Researcher: The target is lysozyme from Pseudomonadota, and its sequence is: MKVSEDGRALIRRFEGLALRAYQDAAGVWTIGYGHTGEAARQGSSLGEADAEALLRSDLARFEEGVAERLLVPVDQNQFDALVSLAFNIGLAAFGRSTALRRLNAGDVVGAASAMTWWNKATVAGRKRTLPGLVRRRAAEAALFLSGPDYQLPVVATQSGSSCTSRSKVRKS
The binder is a 70-residue minibinder, and the starting design reads: MTKEEKEEIELEIFKKEKPKLFKKAKKKGISDKLAYAMYVVLKSMEENLEEGDDFDGFEFDFETFLEFLR

Predicted structure:
């Protein structure tokens, strides 16, 4: 299963675009839409088309990792939202999440609720709730619940969010 | 009891407890099932923020959650 354009748009919205490499709050070199691989070096730059290609390449691992952990069928909106979450918190954290456990037990609403709990990062040695993560988790939960079982077509609305997330949940 | 049957029972309880919220959701074209699910998620987010968080000033209500639906 692959993330749809709606899912990629959500990820782009919350990862933001960096055309020049920068270090995040943890000192990790980052470029494009949250890319931390070889292209993210001091002094690196890239264009929007290359950032998009990097995002699609990066997502392949998360698409596979999320799909491997699912024990129940999911719709496209659910898959997109789960990959967006896993992309941000990491596959290891996703794999041990209450959200995944509840979803695999058939508890869709409970899974959506537990997805929203991933809203903290370590800042100056303390776990703190980040408003940007709160908003991202809400958008992912909304997408997760937007499928045919809940009977609401997704309608594009004007977005005025200027918040950019500089922190990601660190993978071990 | 099936997962759908449990959700229907919880939905009927919710409709009796929060009739104004349901009326508001219906005016915006949101199904009863989705309105219930959004409420459950919203309450869970609020409870998570209040437990051990030092971030105050979070205002996330039903209207704000609707803005994320597509």
């Amino acid at each position: 299963m692959k993330v749809s354009e709606d899912g990629r748009a959500l990820i782009r919205r919350f990862e933001g675009l960096a055309l020049r490499a920068y270090q995040d709050a943890a000192g990790v070199w980052t470029i494009g839409y949250g890319h931390t691989g070889e292209a993210a070096r001091q002094g690196s730059s890239l264009g929007e088309a290359d950032a998009e290609a990097l995002l699609r390449s990066d997502l392949a691992r998360f698409e596979e990792g999320v799909a491997e952990r699912l024990l129940v069928p999911v719709d496209q909106n659910q898959f997109d939202a789960l990959v967006s979450l896993a992309f941000n918190i990491g596959l290891a954290a996703f794999g041990r999440s209450t959200a995944l456990r509840r979803l695999n037990a058939g508890d869709v609403v409970g899974a959506a609720s537990a997805m929203t709990w991933w809203n903290k990062a370590t800042v100056a040695g303390r776990k703190r709730t980040l408003p940007g993560l709160v908003r991202r988790r809400a958008a992912e939960a909304a997408l997760f619940l937007s499928g045919p079982d809940y009977q609401l077509p997704v309608v594009a609305t004007q977005s005025g969010s200027s918040c950019t997330s500089r922190s990601k949940v660190r993978k071990s | 009891m099936t997962k759908e049957e449990k959700e229907e029972i919880e939905l009927e309880i919710f409709k009796k407890e929060k009739p104004k919220l349901f009326k508001k959701a219906k005016k915006k074209g949101i199904s009863d099932k989705l309105a219930y699910a959004m409420y459950v998620v919203l309450k869970s987010m609020e409870e998570n923020l209040e437990e051990g968080d030092d971030f105050d000033g979070f205002e996330f209500d039903f209207e704000t959650f609707l803005e994320f639906l597509r």
All structures and binding effects discussed here are computed from models, and none has been tested in the laboratory. The first candidate carries A37L/N48D. What do those two binder positions do beforehand?

Modeller: Both sit on the binder's third helix. A37 packs against V109, L145 and Y150 of the target, while N48 packs on W117 and hydrogen-bonds to K120. With both substitutions in place, predicted affinity falls, so the starting design remains the running best. The model doesn't settle on a reliable pose, so no new contacts can be read. One possible reason is that leucine is too bulky for a spot that alanine fills, but the pair can't be separated.

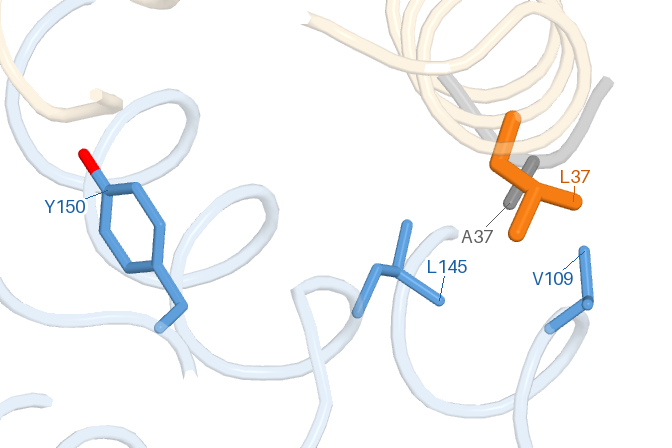
A37L on the binder, with the old side chain in gray, the new one in orange and target residues V109, L145 and Y150 in blue. Each close-up shows one of several predicted models, with close polar atoms joined by dashes; the text goes by what most predictions agree on, which may be fewer bonds.

Researcher: Next is E7I/S31F, again on the starting design.

Modeller: E7, on the first helix, only grazes V109. S31, in the loop before the third helix, uses its side chain to hydrogen-bond to the backbone of Y150. The double variant is expected to be a weaker binder, and it isn't carried forward. Its placement is too uncertain to list contacts. Phenylalanine can't make serine's side-chain hydrogen bond, which may contribute, though E7I changes at the same time.

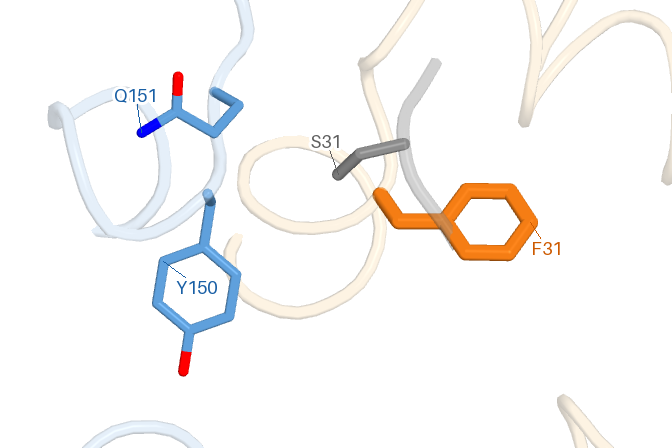
S31F laid onto the earlier design's pose, near target residues Y150 and Q151.

Researcher: What about F60Y?

Modeller: F60 is on the fourth helix and packs against A138 of the target. Predicted affinity is essentially unchanged, and the running best stays as it is. Y60 no longer holds a steady contact with the target, so the touch on A138 probably contributes little.

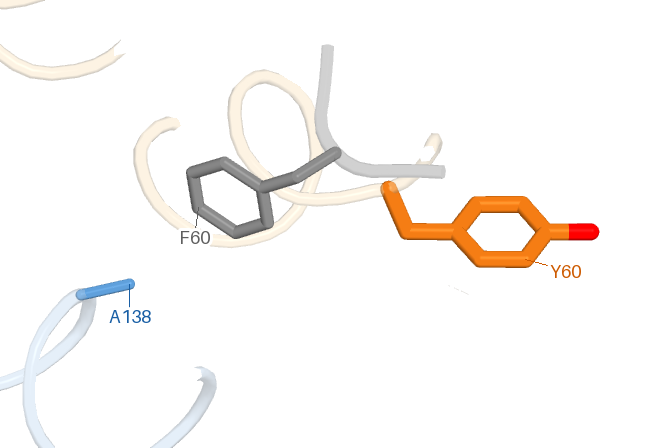
F60Y, shown with target residue A138.

Researcher: Then D54F, in the loop between the third and fourth helices.

Modeller: D54 makes only slight contact with R126 and R128 of the target. With phenylalanine there, the design is predicted to bind more tightly. D54F is carried forward. F54 itself has no steady target contact; the one recorded gain is V41 packing on S113, which is too little to explain the improvement.

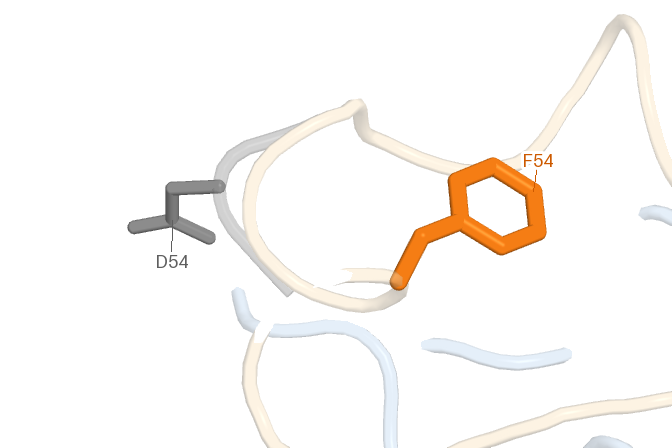
D54F, with the old binder laid onto the new pose and no target residue close enough to be drawn.

Researcher: On that new running best, K3T/F60W.

Modeller: K3, on the first helix, barely reaches G106, and F60 still packs on A138. This candidate is predicted to bind more weakly, and both substitutions are dropped. W60 now packs on R135, but F58 loses V134, F65 loses A138 and F68 loses R135. Tryptophan's larger ring system may crowd out its neighbours, although K3T can't be excluded as a factor.

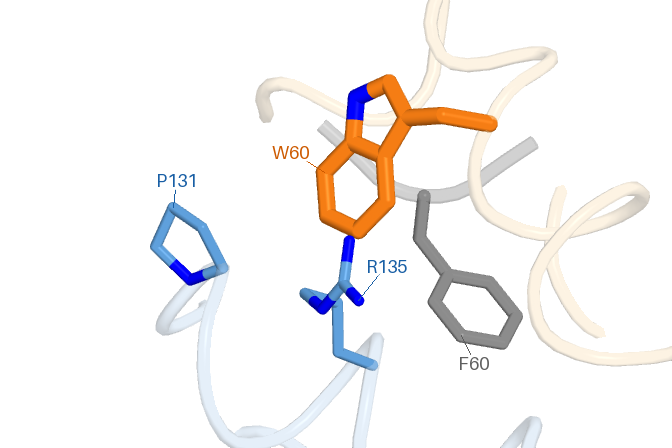
F60W, with the old binder laid onto the new pose, near target residues P131 and R135.

Researcher: M45P comes next, on the third helix.

Modeller: M45 packs on T116 and A138. Predicted affinity falls with proline, and the running best keeps its methionine. The binder adopts a different pose, in which P45 has no lasting target contact. Proline fits poorly within a helix, which likely accounts for part of the change.

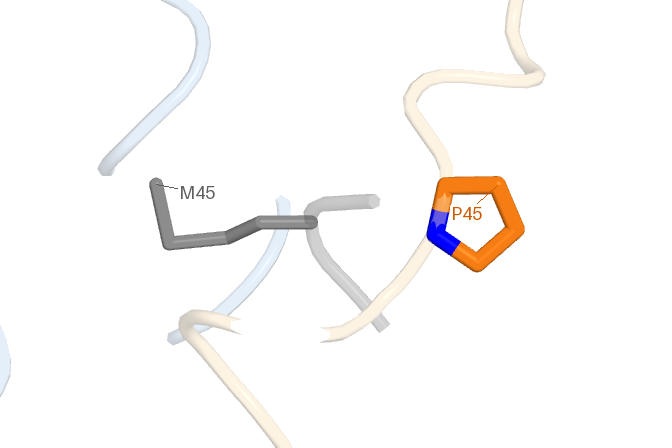
M45P, with the old binder laid onto the new pose and no target residue close enough to be drawn.

Researcher: And M45Q, which suits a helix better than proline does?

Modeller: The starting contacts are the same, T116 and A138. M45Q is also expected to be a weaker binder, so it is set aside. The pose shifts and Q45 loses steady contact. S44 gains a hydrogen bond to S113, and T64 packs on R135 and A138, but V41 loses A112 and F68 loses R135. Glutamine is similar in length to methionine but polar, which probably suits this greasy contact less well.

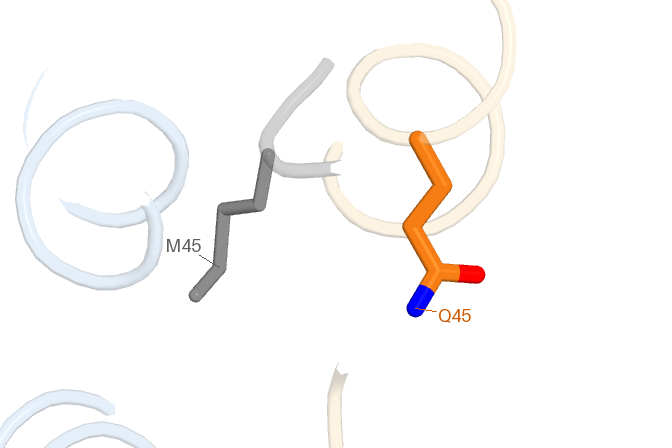
M45Q, with the old binder laid onto the new pose and no target residue close enough to be drawn.

Researcher: Now V41S/F58W.

Modeller: V41, on the third helix, packs against A112 and S113; F58, on the fourth, packs against P131 and V134. Predicted affinity falls sharply, and neither substitution is kept. There is no trustworthy pose to compare. Serine gives up most of valine's greasy surface, a plausible cause, but the tryptophan may matter just as much.

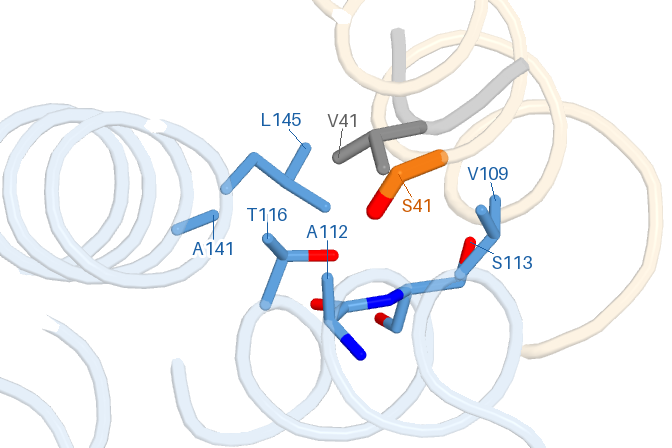
V41S laid onto the earlier design's pose, near target residues V109, A112, S113, T116, A141 and L145.

Researcher: L34I is a subtler substitution. What happens there?

Modeller: L34, also on the third helix, packs on L145 and Y150. The isoleucine version is predicted to bind more weakly, leaving the running best in place. I34 keeps Y150 but loses L145, and the pose shifts. E67 gains a salt bridge with R13, yet V41 loses A112 and F68 loses both R135 and A138. Since the two side chains are equally greasy, shape is the likelier issue.

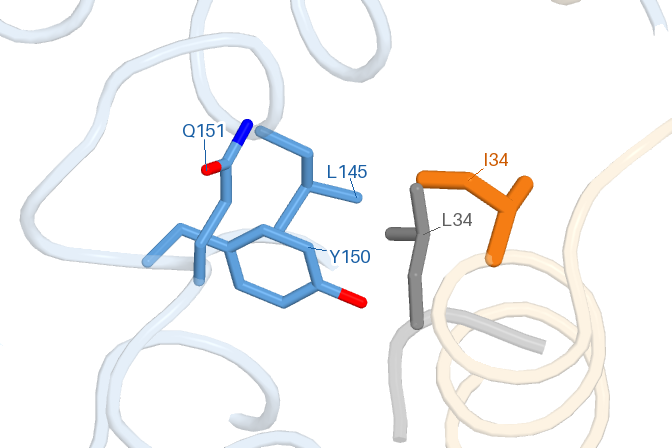
L34I, shown with target residues L145, Y150 and Q151.

Researcher: Back to position 45, with M45N.

Modeller: The methionine still packs on T116 and A138. With asparagine, the candidate is expected to be a much weaker binder, and it is rejected. Its pose is too uncertain to interpret. Asparagine is both shorter than methionine and polar, so it probably can't replace that packing.

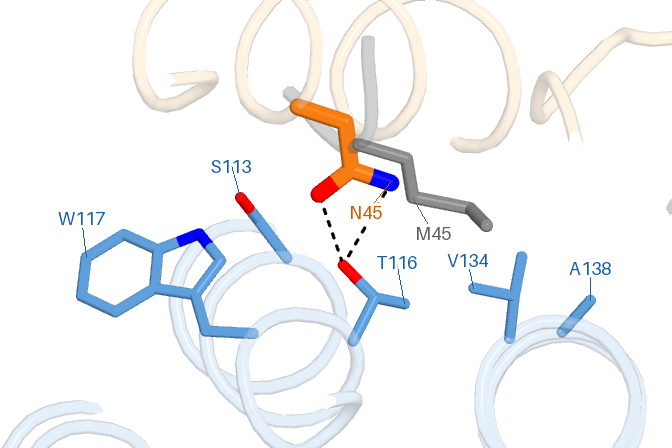
M45N, shown with target residues S113, T116, W117, V134 and A138.

Researcher: K33Y, at the start of the third helix?

Modeller: K33 packs on D149 and Y150, and its side chain hydrogen-bonds to the backbone of D149. Predicted affinity falls with tyrosine, so K33 stays. Y33 packs on Y150 and L152, but the link to D149 is gone, and F58 loses V134. The extra aromatic contact apparently doesn't make up for losing lysine's interactions.

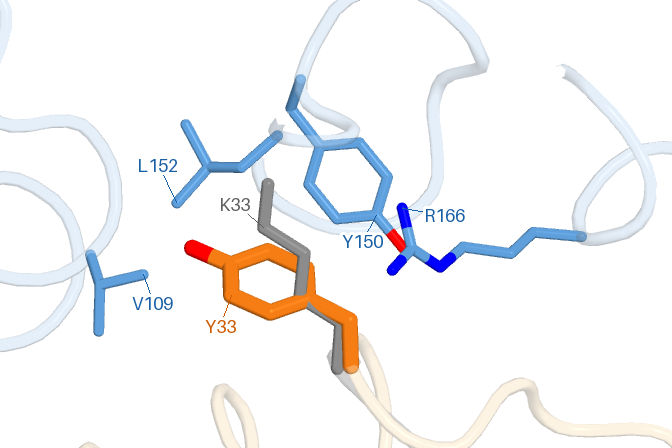
K33Y, with the old binder laid onto the new pose, near target residues V109, Y150, L152 and R166.

Researcher: And D53Q, in the loop after that helix?

Modeller: D53 packs on T129 and hydrogen-bonds to it. The glutamine candidate is predicted to be a weaker binder, and the substitution is not adopted. Q53 still packs on T129 but without the hydrogen bond. M45 picks up V134, while V41 loses S113 and F58 loses V134. Losing the acid's negative charge near a basic stretch of the target may be part of the cost.

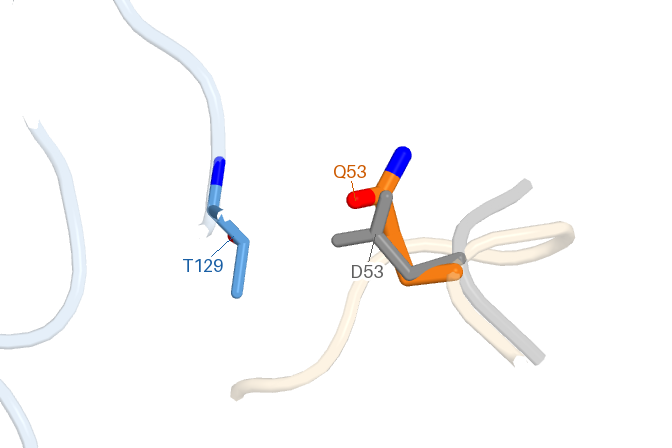
D53Q, shown with target residue T129.

Researcher: Next, L49Q/F65M.

Modeller: L49, in the loop following the third helix, only brushes N119, T129 and V134. F65, on the fourth helix, packs on A138 and A142. Together, the substitutions raise predicted affinity, and both join D54F in the running best. Q49 has no steady contact, while M65 packs on A138, A141 and A142. In the shifted pose, D53 hydrogen-bonds to the backbone of T129 and T64 packs on R135 and A138; V41 loses S113, F58 loses V134 and F60 loses A138. Flexible methionine may fit the alanine-rich surface well, but the pair isn't separated.

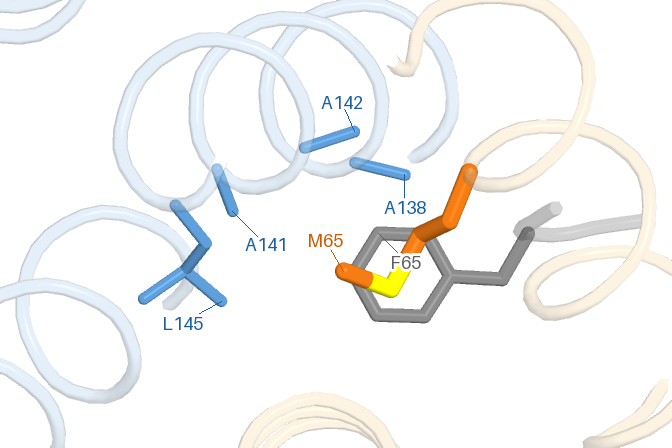
F65M, shown with target residues A138, A141, A142 and L145.

Researcher: E7I returns, this time alone and on the updated design.

Modeller: Here E7 has no steady target contact. The single substitution is predicted to bind more tightly, so E7I is carried forward. I7 doesn't touch the target steadily either. Elsewhere, N48 gains a hydrogen bond to K120, D53 packs on R128 and T64 packs on A139. Those gains fit the result, but how position 7 brings them about is unclear.

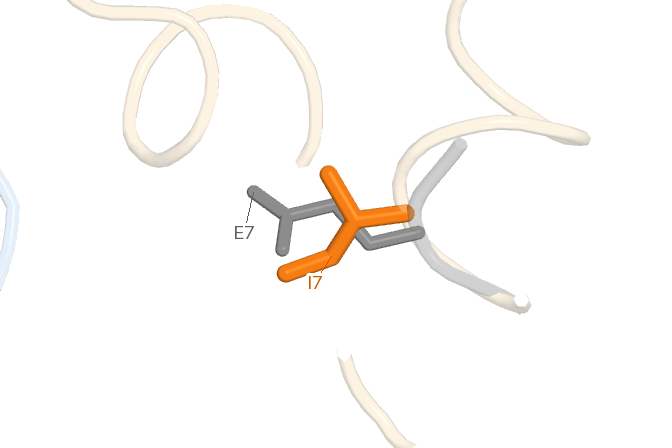
E7I, with the old binder laid onto the new pose and no target residue close enough to be drawn.

Researcher: Now D53V on that design.

Modeller: D53 packs on R128 and T129, forms a salt bridge with R128 and hydrogen-bonds to the backbone of T129. Valine brings a large drop in predicted affinity, and D53 is retained. V53 only grazes T129. The pose shifts, N48 loses its hydrogen bond to K120, and E50 loses its contacts with K120 and T129; F60 gains R135. Valine has no charge or polar group to replace what the aspartate does.

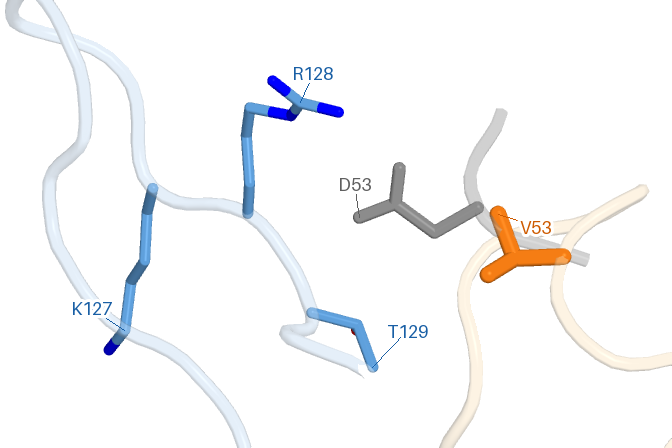
D53V, shown with target residues K127, R128 and T129.

Researcher: And K28A, on the second helix?

Modeller: K28 has no steady target contact. Even so, the alanine candidate is expected to be a far weaker binder, and K28 is kept. A28 makes no steady contact either. The only recorded loss is the hydrogen bond from E50's backbone to T129, which seems too small to explain so large a fall.

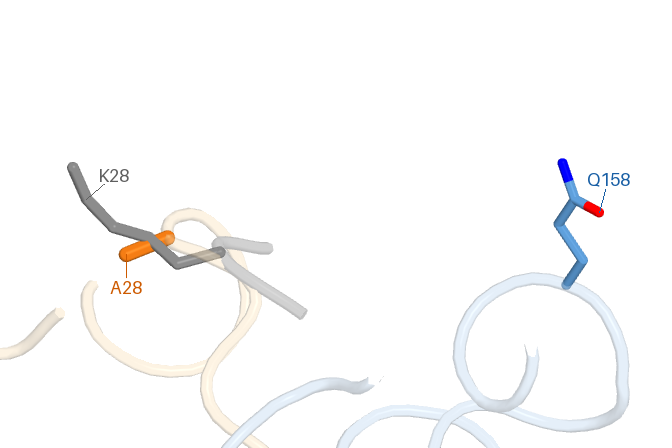
K28A, shown with target residue Q158.

Researcher: Which design stands as the overall best?

Modeller: It is the starting design plus D54F, L49Q, F65M and E7I, predicted to be a much stronger binder than the start. Its sequence is: MTKEEKIEIELEIFKKEKPKLFKKAKKKGISDKLAYAMYVVLKSMEENQEEGDFFDGFEFDFETMLEFLR

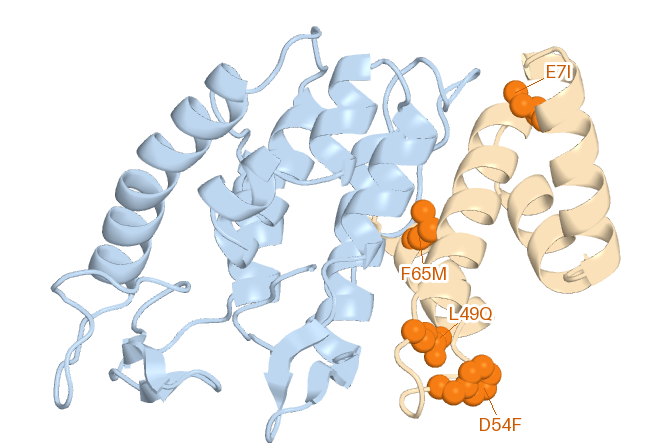
The whole final complex, with the target in pale blue, the binder in pale orange and the side chains that differ from the start as orange spheres.

Researcher: So what does this target want from a binder?

Modeller: The predictions favor a third helix with a greasy face. L34 meets Y150, A37 sits among V109, L145 and Y150, and V41 covers A112. Leucine is favored over isoleucine at 34. Small alanine at 37 and greasy valine at 41 look sensible, but their substitutions were only tested in pairs. Position 45 wants methionine against T116, V134 and A138: proline, glutamine and asparagine all do worse. K33 is favored over tyrosine.

Around the target's K120, R128 and T129, polar and acidic groups suit the binder. D53 is the clearest case, since both glutamine and valine weaken the prediction. N48 hydrogen-bonds to K120, though its own substitution was only tried alongside A37L.

On the fourth helix, methionine at 65 suits the alanine-rich surface of A138, A141 and A142, with the caveat that it arrived with L49Q. Position 60 tolerates tyrosine; tryptophan did worse, but in company with K3T. E67 and R70 form salt bridges with R135 and D6 in the final model, and neither was varied.

Avoid proline within the interface helix, polar replacements for M45 and the loss of D53's charge. Don't treat residues away from the interface as free to change, either: D54F and E7I help and K28A hurts, all without steady target contacts of their own.